Side-chain swaps in a minibinder for ribosomal protein uS17

The target is small ribosomal subunit protein uS17 from the Parcubacteria group.

Target sequence: MRTLIGTIVSNRMQKTVVVRVDRLERHPKYRKYFRASRKLKAHAQDAAACGIGDVVKIAETRPLSKQKRWRVVEVVRRAPRDVEVEETAVESVDQAS

Starting minibinder sequence: DREIIEELLDMLEYLREIAREEGRLSPSGIALLFQILMELRDVVRRMVPDREDRRRLMRRIDRIERRLERAYRYEDYNEIFEGMFEILDELRRQ

The predicted pose of the binder on its target:
């Protein structure tokens, strides 16, 4: 059973949240890290209780629908409710080419 | 699995530099720290043969994780980064 850690980016669906999972990849030549991300739909029994920006652990499960193959196992960190979530505001600021 | 330890150290240093430069970590950065902690647990399970040493290291990881669950500002992250570096350095010396 595979598990991933990601952040909630949508909780407007019933029993479904959208989770962004990031990875750091190193460019072999430049030794510079780049962020790669993907969005996954995950089953959540109480999706409204999963706030935007919350960090969650998700586990792979049997397909619950065409696009839903994950479920939320736990909320590992809740976002502060008055904190602004910056999802893609500054990307690649260290491109000092 | 010394290559994974070096990779985790490099990723951790990258995140620390971002946190230092920006004065905070985004939710994405926090999620990556949790991911590193999960990978660290896997490394401890594979590389530490003594049961008591494994439990001691797992308890240290648990304490760091609990701090990260409640960390919202840069000053909260410094102890988290240092604790993770200490564990990784300890594993590298084995």
């Amino acid at each position: 059973m595979r598990t991933l850690i990601g952040t909630i980016v949508s909780n407007r669906m019933q029993k479904t949240v959208v989770v962004r999972v990031d990875r750091l990849e190193r460019h072999p030549k430049y030794r510079k890290y780049f962020r790669a991300s993907r969005k996954l739909k995950a089953h959540a029994q109480d999706a409204a209780a999963c706030g935007i920006g919350d960090v969650v652990k998700i586990a792979e499960t049997r397909p619950l629908s065409k696009q839903k193959r994950w479920r939320v196992v736990e909320v590992v960190r809740r976002a502060p409710r008055d904190v602004e979530v910056e999802e893609t505001a500054v990307e690649s600021v260290d491109q000092a080419s | 699995d010394r290559e994974i330890i070096e990779e985790l150290l490099d990723m951790l240093e990258y995140l620390r530099e971002i946190a230092r430069e920006e004065g905070r970590l985004s939710p994405s950065g926090i999620a990556l720290l949790f991911q590193i902690l999960m990978e660290l647990r896997d490394v401890v399970r594979r590389m530490v043969p003594d049961r008591e040493d494994r439990r001691r290291l797992m308890r240290r990881i648990d304490r760091i994780e609990r701090r990260l669950e409640r960390a919202y500002r840069y000053e909260d992250y410094n102890e988290i980064f240092e604790g993770m570096f200490e564990i990784l350095d300890e594993l590298r010396r084995q």

All structures and outcomes here come from computed predictions of the interface, and no affinity has been measured.

The first trial makes the swap D10G in the binder's first helix, where the aspartate forms a salt bridge with target R26 and packs against target Y33. The swap is predicted to strengthen binding, and this design becomes the running best. Glycine gives up the salt bridge and only grazes Y33. The contacts do not explain the gain, though an exposed ion pair can be worth little when water solvates both partners well.

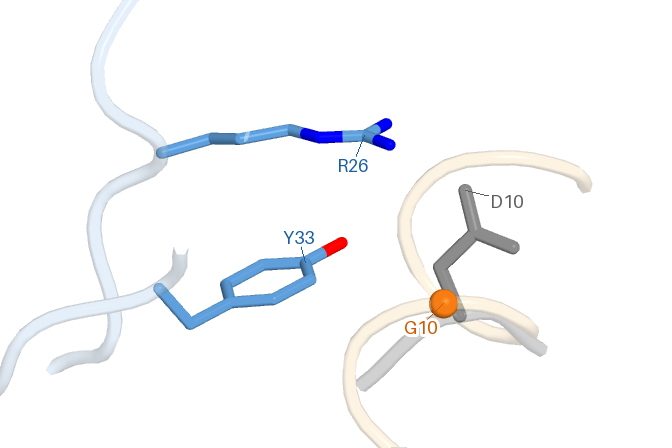
D10G near target R26 and Y33, with the old side chain gray, the new one orange and the target's residues blue. In every panel, a dashed line is a polar contact in that particular model; the text counts only contacts that most of the models share.

The second trial combines Y14V and Y72T. Binder Y14, in the first helix, lies against target L24 and Y33, while Y72, in a loop, packs on target R77 and P80 and hydrogen-bonds to the backbone of R78. The result is a predicted loss, so the running best stands. V14 hardly reaches Y33, T72 has no lasting contact, and the binder shifts, its Y77 picking up a hydrogen bond to target R77. Both swaps remove a broad aromatic surface, and either could be responsible.

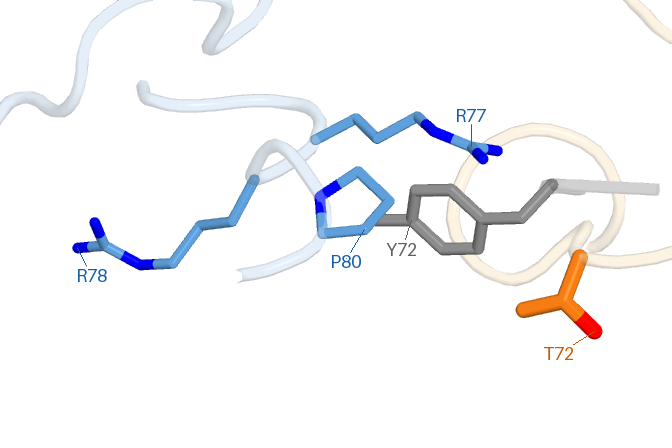
Y72T with target R77, R78 and P80.

The third trial places I30W and F34Y in the second helix. Binder I30 rests on target R77, and F34 covers target I5, V55, V76 and R77. The pair is expected to reduce affinity and is dropped. W30 spreads over V55, V76 and R77, while Y34 retains only I5 and V76. Binder E7 and Q35 gain contacts, but L15, A31 and M38 lose their packing on target L24, G6 and I5, respectively. The tryptophan may compete for the surface that phenylalanine already covers, or the new hydroxyl may suit that nonpolar patch poorly.

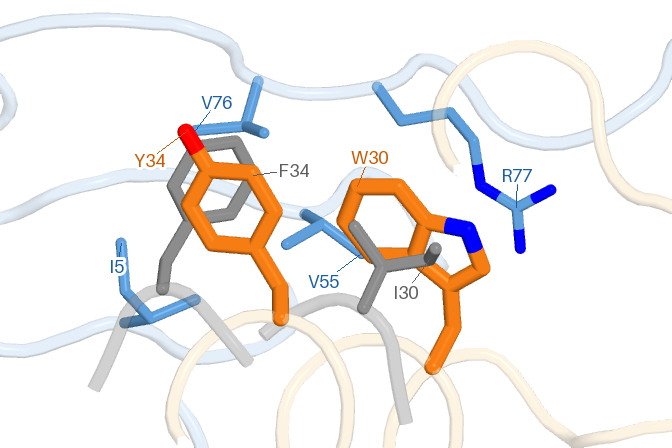
F34Y and I30W with target I5, V55, V76 and R77.

The fourth trial, L32A, changes a leucine of the binder's second helix that packs against target D22, R23 and L24. It is predicted to bind far worse and is discarded. Alanine makes only a glancing contact with L24. Since the swap comes alone and alanine is comfortable in a helix, the likely cause is the loss of leucine's close packing on this target strand.

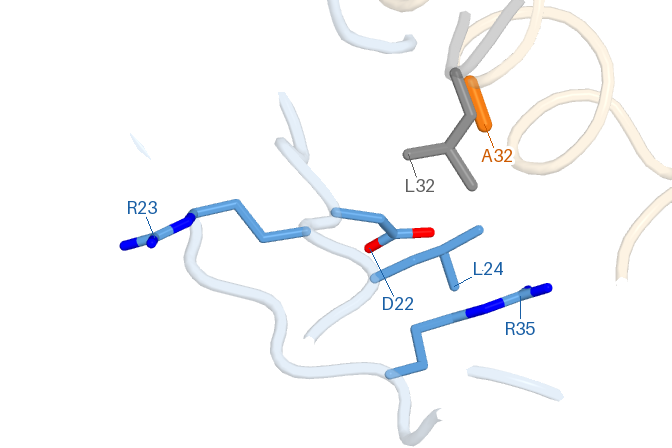
L32A with target D22, R23, L24 and R35.

The fifth trial exchanges two side chains through L32F and F34L. Binder L32 sits on target D22, R23 and L24, and F34 on target I5, V55, V76 and R77. A large predicted loss follows, and neither swap is kept. The binder has no reliable modelled placement, so new contacts cannot be read. Both positions remain hydrophobic, which suggests that shape matters at one or both.

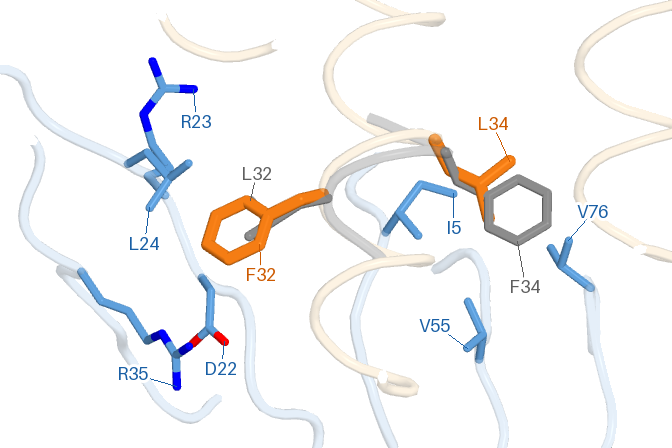
L32F and F34L with target I5, D22, R23, L24, R35, V55 and V76.

The sixth trial pairs E7D in the first helix with L68R in the third. Binder E7 brushes target Y33, and L68 brushes target R77. The combination is computed to be highly unfavorable, leaving the running best in place. No dependable bound arrangement emerges. Arginine might be repelled by R77 or disturb the binder's own packing, but the aspartate, a poorer helix former than glutamate, may also contribute.

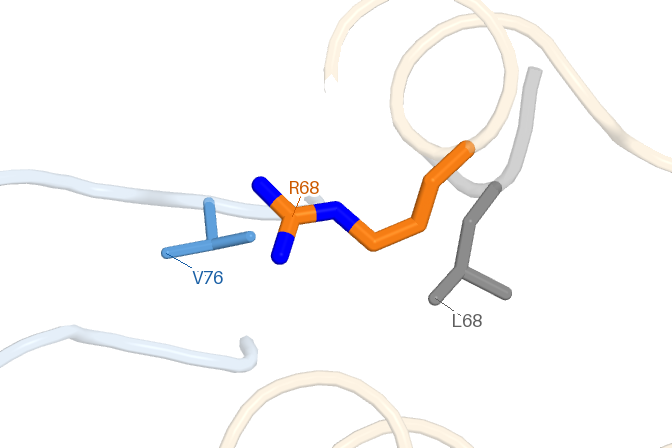
L68R beside target V76.

The seventh trial brings E22F and Y72I. Binder E22, in the first helix, makes no persistent target contact, whereas Y72 lies on target R77 and P80 and hydrogen-bonds to the R78 backbone. These swaps are predicted to weaken binding greatly and are set aside. F22 stays off the target, and I72 keeps only R77. Binder E69 gains a salt bridge with R77, but L15, I30 and L32 lose packing on target L24, R77 and R23, respectively. Like threonine, isoleucine seems unable to match tyrosine's reach, although neither replacement is tested alone.

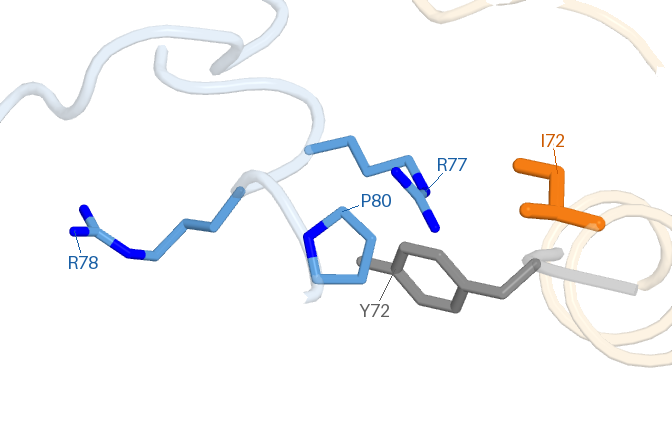
Y72I with target R77, R78 and P80.

The eighth trial introduces G10F and A31I. Binder G10 is in faint contact with target Y33, and A31, in the second helix, sits against target G6. Affinity is expected to fall sharply, and the pair is rejected. The prediction cannot settle on a placement for the binder. An alanine facing a glycine lets a helix approach a strand closely, so a branched isoleucine could hold them apart, though F10 may share the blame.

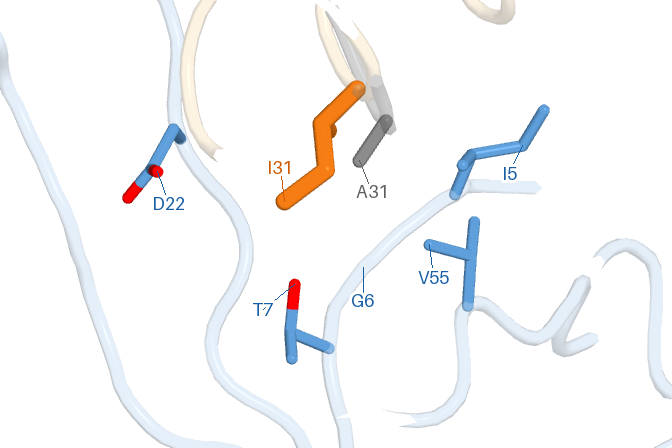
A31I with target I5, G6, T7, D22 and V55.

The ninth trial is L15W, at a position in the binder's first helix that packs on target L24. It is predicted to bind worse and is not retained. Tryptophan keeps L24 and reaches target R35, while binder M38 adds target T3. These extra contacts do not account for the loss; perhaps the large ring fits less comfortably between the binder's helices and the target.

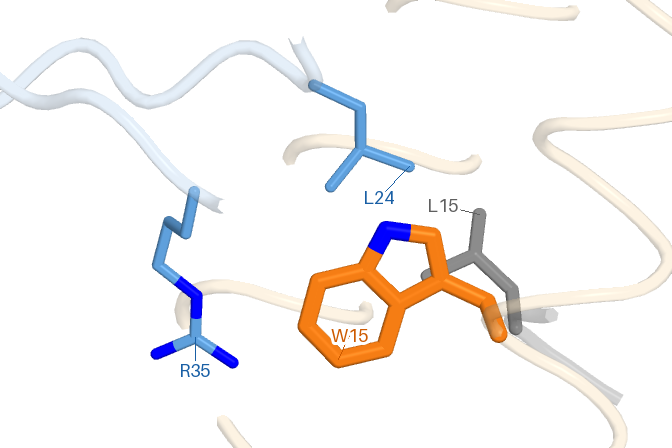
L15W with target L24 and R35.

The tenth trial, S26N, alters a binder loop residue that lightly touches target R35. Predicted binding is essentially unchanged, and the running best keeps its serine. Asparagine touches R35 just as lightly, so this peripheral position appears indifferent to the choice between these small polar residues.

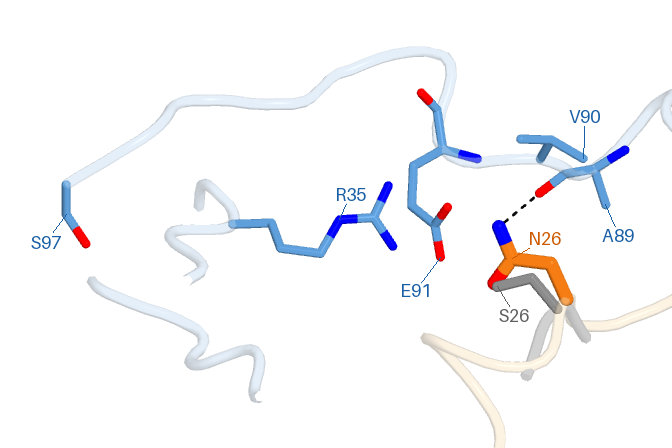
S26N with target R35, A89, V90, E91 and S97.

The eleventh trial joins E69A in the third helix to Y77F in the fourth. Binder E69 skims target V76 and R77, and binder Y77 skims target R77. Together they are expected to enhance affinity, and both enter the running best. A69 keeps the same light contacts, while F77 has no consistent contact with the target. Nothing new at the interface explains the gain. Alanine's preference for helices or the removal of polar groups may help, but the two swaps cannot be separated.

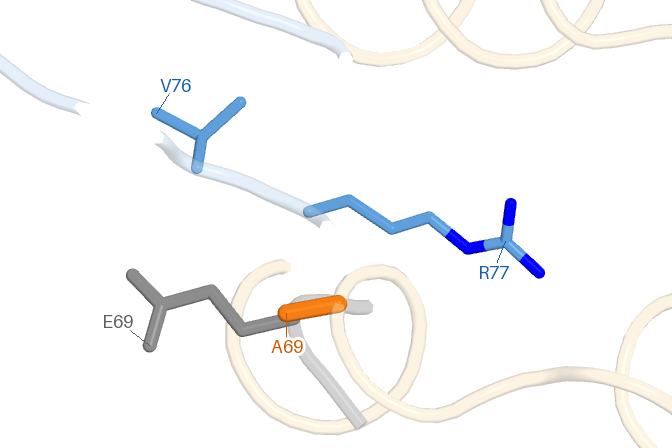
E69A with target V76 and R77.

The twelfth trial makes M11I and P27Q. Binder M11, in the first helix, packs on target L24 and Y33 and has a backbone hydrogen bond with Y33; P27, at the start of the second helix, grazes target T7, G53 and V55. The outcome is a predicted loss, and the running best is unaltered. I11 keeps only its packing on Y33, Q27 lightly touches T7, G53 and A79, and binder L68 gains a backbone hydrogen bond with target R77. The shorter, branched isoleucine may cost more than this loosely placed glutamine returns.

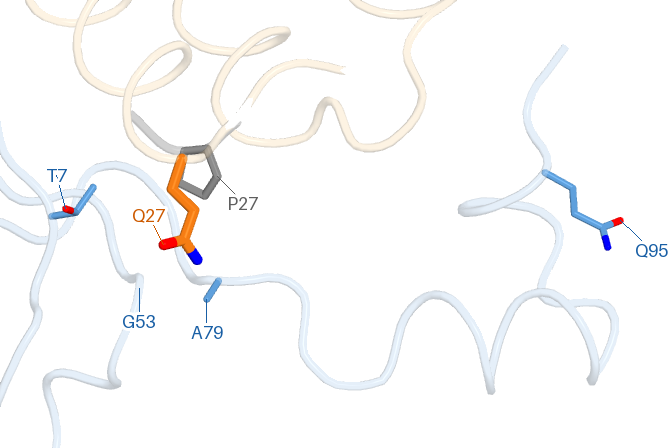
P27Q with target T7, G53, A79 and Q95.

The thirteenth trial tests R24H and L68W. Binder R24, in a loop, brushes target V93, and L68 brushes target R77. The pair is computed to be unfavorable and goes no further. H24 has no regular target contact. W68 packs on target V55, V76 and R77 and makes a backbone hydrogen bond with R77, but binder F34 loses V55 and R77, and A31 loses target G6. As with W30, a tryptophan seems to displace existing packing, though the histidine's part is unknown.

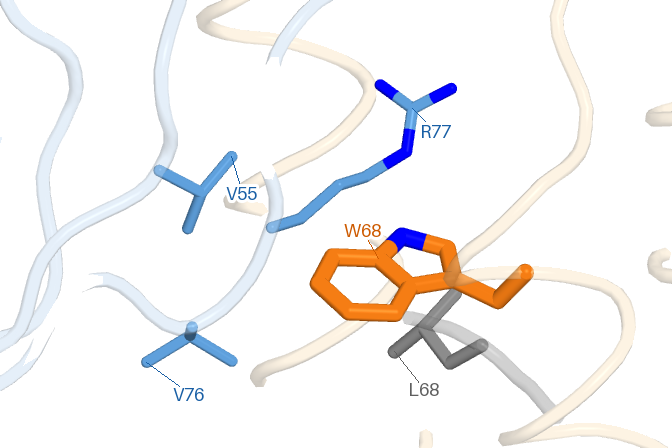
L68W with target V55, V76 and R77.

The fourteenth trial combines A31F and F34L. Binder A31 nestles against target G6 and V55, next to the patch of I5, V55, V76 and R77 under F34. The design is predicted to bind much worse and is abandoned. No trustworthy bound structure results. Crowding at position 31 would fit both this trial and the one with A31I, but F34L also appears in an earlier large loss, so either swap could be the cause.

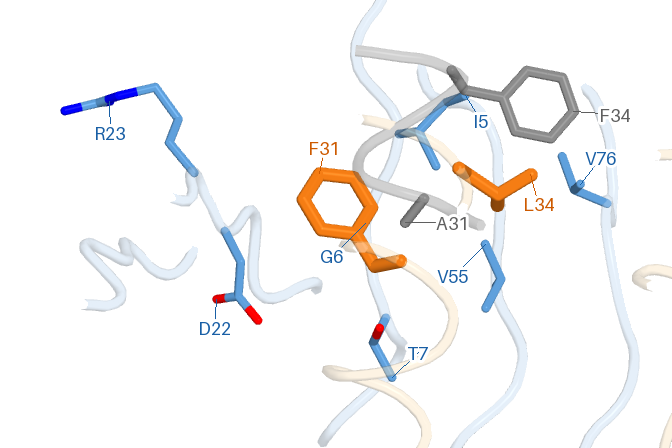
A31F and F34L with target I5, G6, T7, D22, R23, V55 and V76.

The fifteenth trial couples Y14V with M38L. Binder Y14 lies on target L24 and Y33, and M38, in the second helix, on target I5. The swaps are predicted to weaken binding, so the running best stays. This time V14 holds both L24 and Y33, and L38 packs on target T3 as well as I5. The contacts give no clear reason, but both designs carrying V14 lose ground, consistent with valine offering less surface than tyrosine and favoring a helix less.

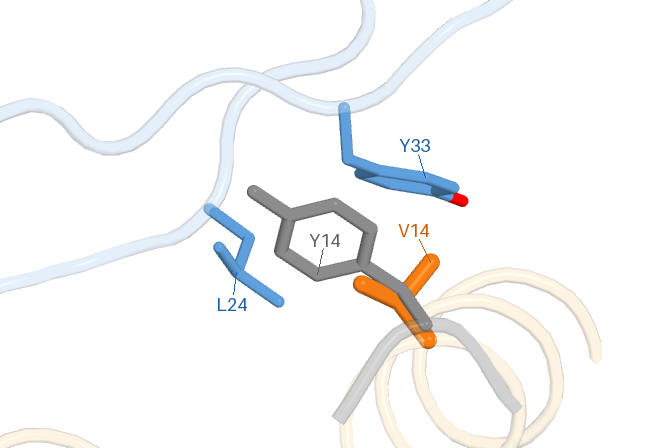
Y14V with target L24 and Y33.

The sixteenth trial applies E7F and A71D. Binder E7 only skirts target Y33, while A71, in a loop, makes a backbone hydrogen bond with target R77. A large predicted loss rules out the pair. The binder shifts, F7 packs on target L24 and Y33, binder M11 loses Y33, and D71 has no stable target contact. The phenylalanine may usurp methionine's place, or the aspartate may unsettle the loop; a negative charge near R77 evidently does not guarantee a salt bridge.

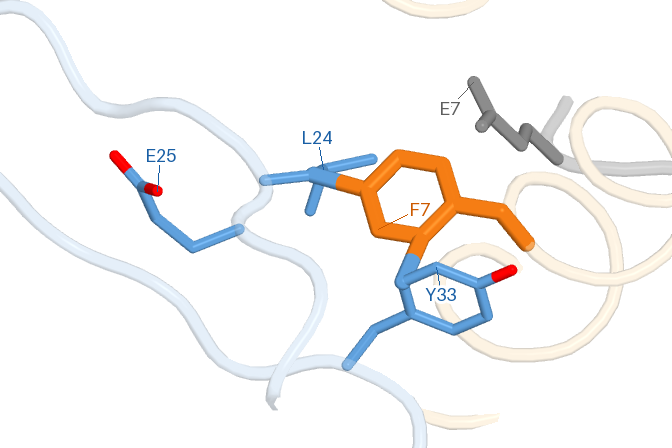
E7F with target L24, E25 and Y33.

The seventeenth trial makes P27Q and G29E near the start of the second helix. Binder P27 grazes target T7, G53 and V55, and G29 has no sustained target contact. The result is a predicted gain, and both swaps join the running best. In a shifted arrangement, E29 forms a salt bridge with target R35, and Q27 hydrogen-bonds to target R77 and the G53 backbone while packing on V55 and A79. Binder L68 gains a backbone hydrogen bond with R77, and S28 trades its hydrogen bond to target D22 for one to R20. Glutamine makes only light contacts when paired with M11I, so its fit here may depend on the shift, and neither swap can take sole credit.

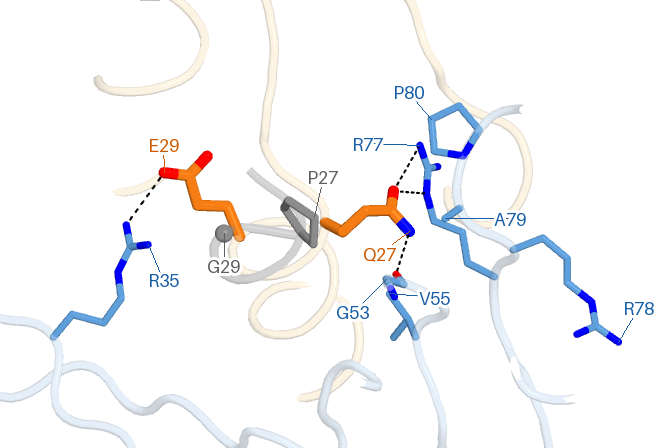
P27Q and G29E with target R35, G53, V55, R77, R78, A79 and P80.

This design, carrying D10G, P27Q, G29E, E69A and Y77F, is the best overall. It is predicted to bind far better than the starting minibinder, with a confidently modelled interface.

Final sequence: DREIIEELLGMLEYLREIAREEGRLSQSEIALLFQILMELRDVVRRMVPDREDRRRLMRRIDRIERRLARAYRYEDFNEIFEGMFEILDELRRQ

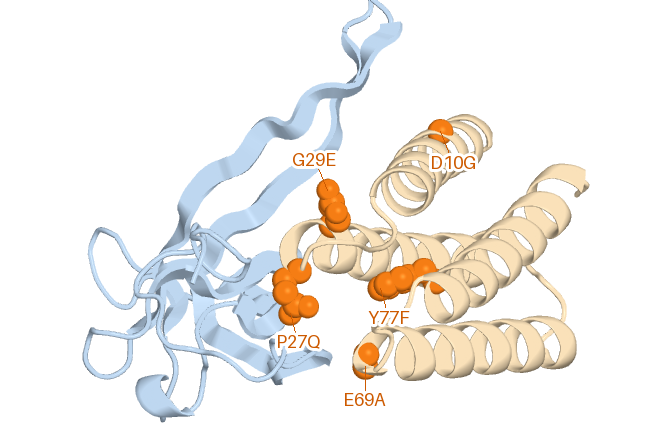
The final complex, with the target pale blue, the binder pale orange and the side chains that differ from the start as orange spheres.

For this target, the predictions favor a closely fitted binder helix laid across the strands. Leucine at binder position 32, packed on target D22, R23 and L24, has the clearest support. Swaps made in pairs also point to a small residue at 31 against target G6 and V55, and phenylalanine at 34 over target I5, V55, V76 and R77, flanked by binder I30 and M38. On one side, binder M11, Y14 and L15 supply nonpolar cover for target L24 and Y33. On the other, binder Y72 spans target R77 and P80, while L68 and A71 make backbone hydrogen bonds with R77.

Around this core, the predictions favor glutamine at binder position 27 together with glutamate at 29, reaching target G53, R77 and R35. They also prefer glycine to aspartate at binder position 10, and A69 with F77, for reasons the contacts leave open. They count against shrinking binder L32 or putting tryptophan at 15 and, less certainly, against enlarging A31, replacing the aromatic residues at 14, 34 and 72, or adding large rings at 7, 30 or 68, where new contacts come at the expense of existing ones.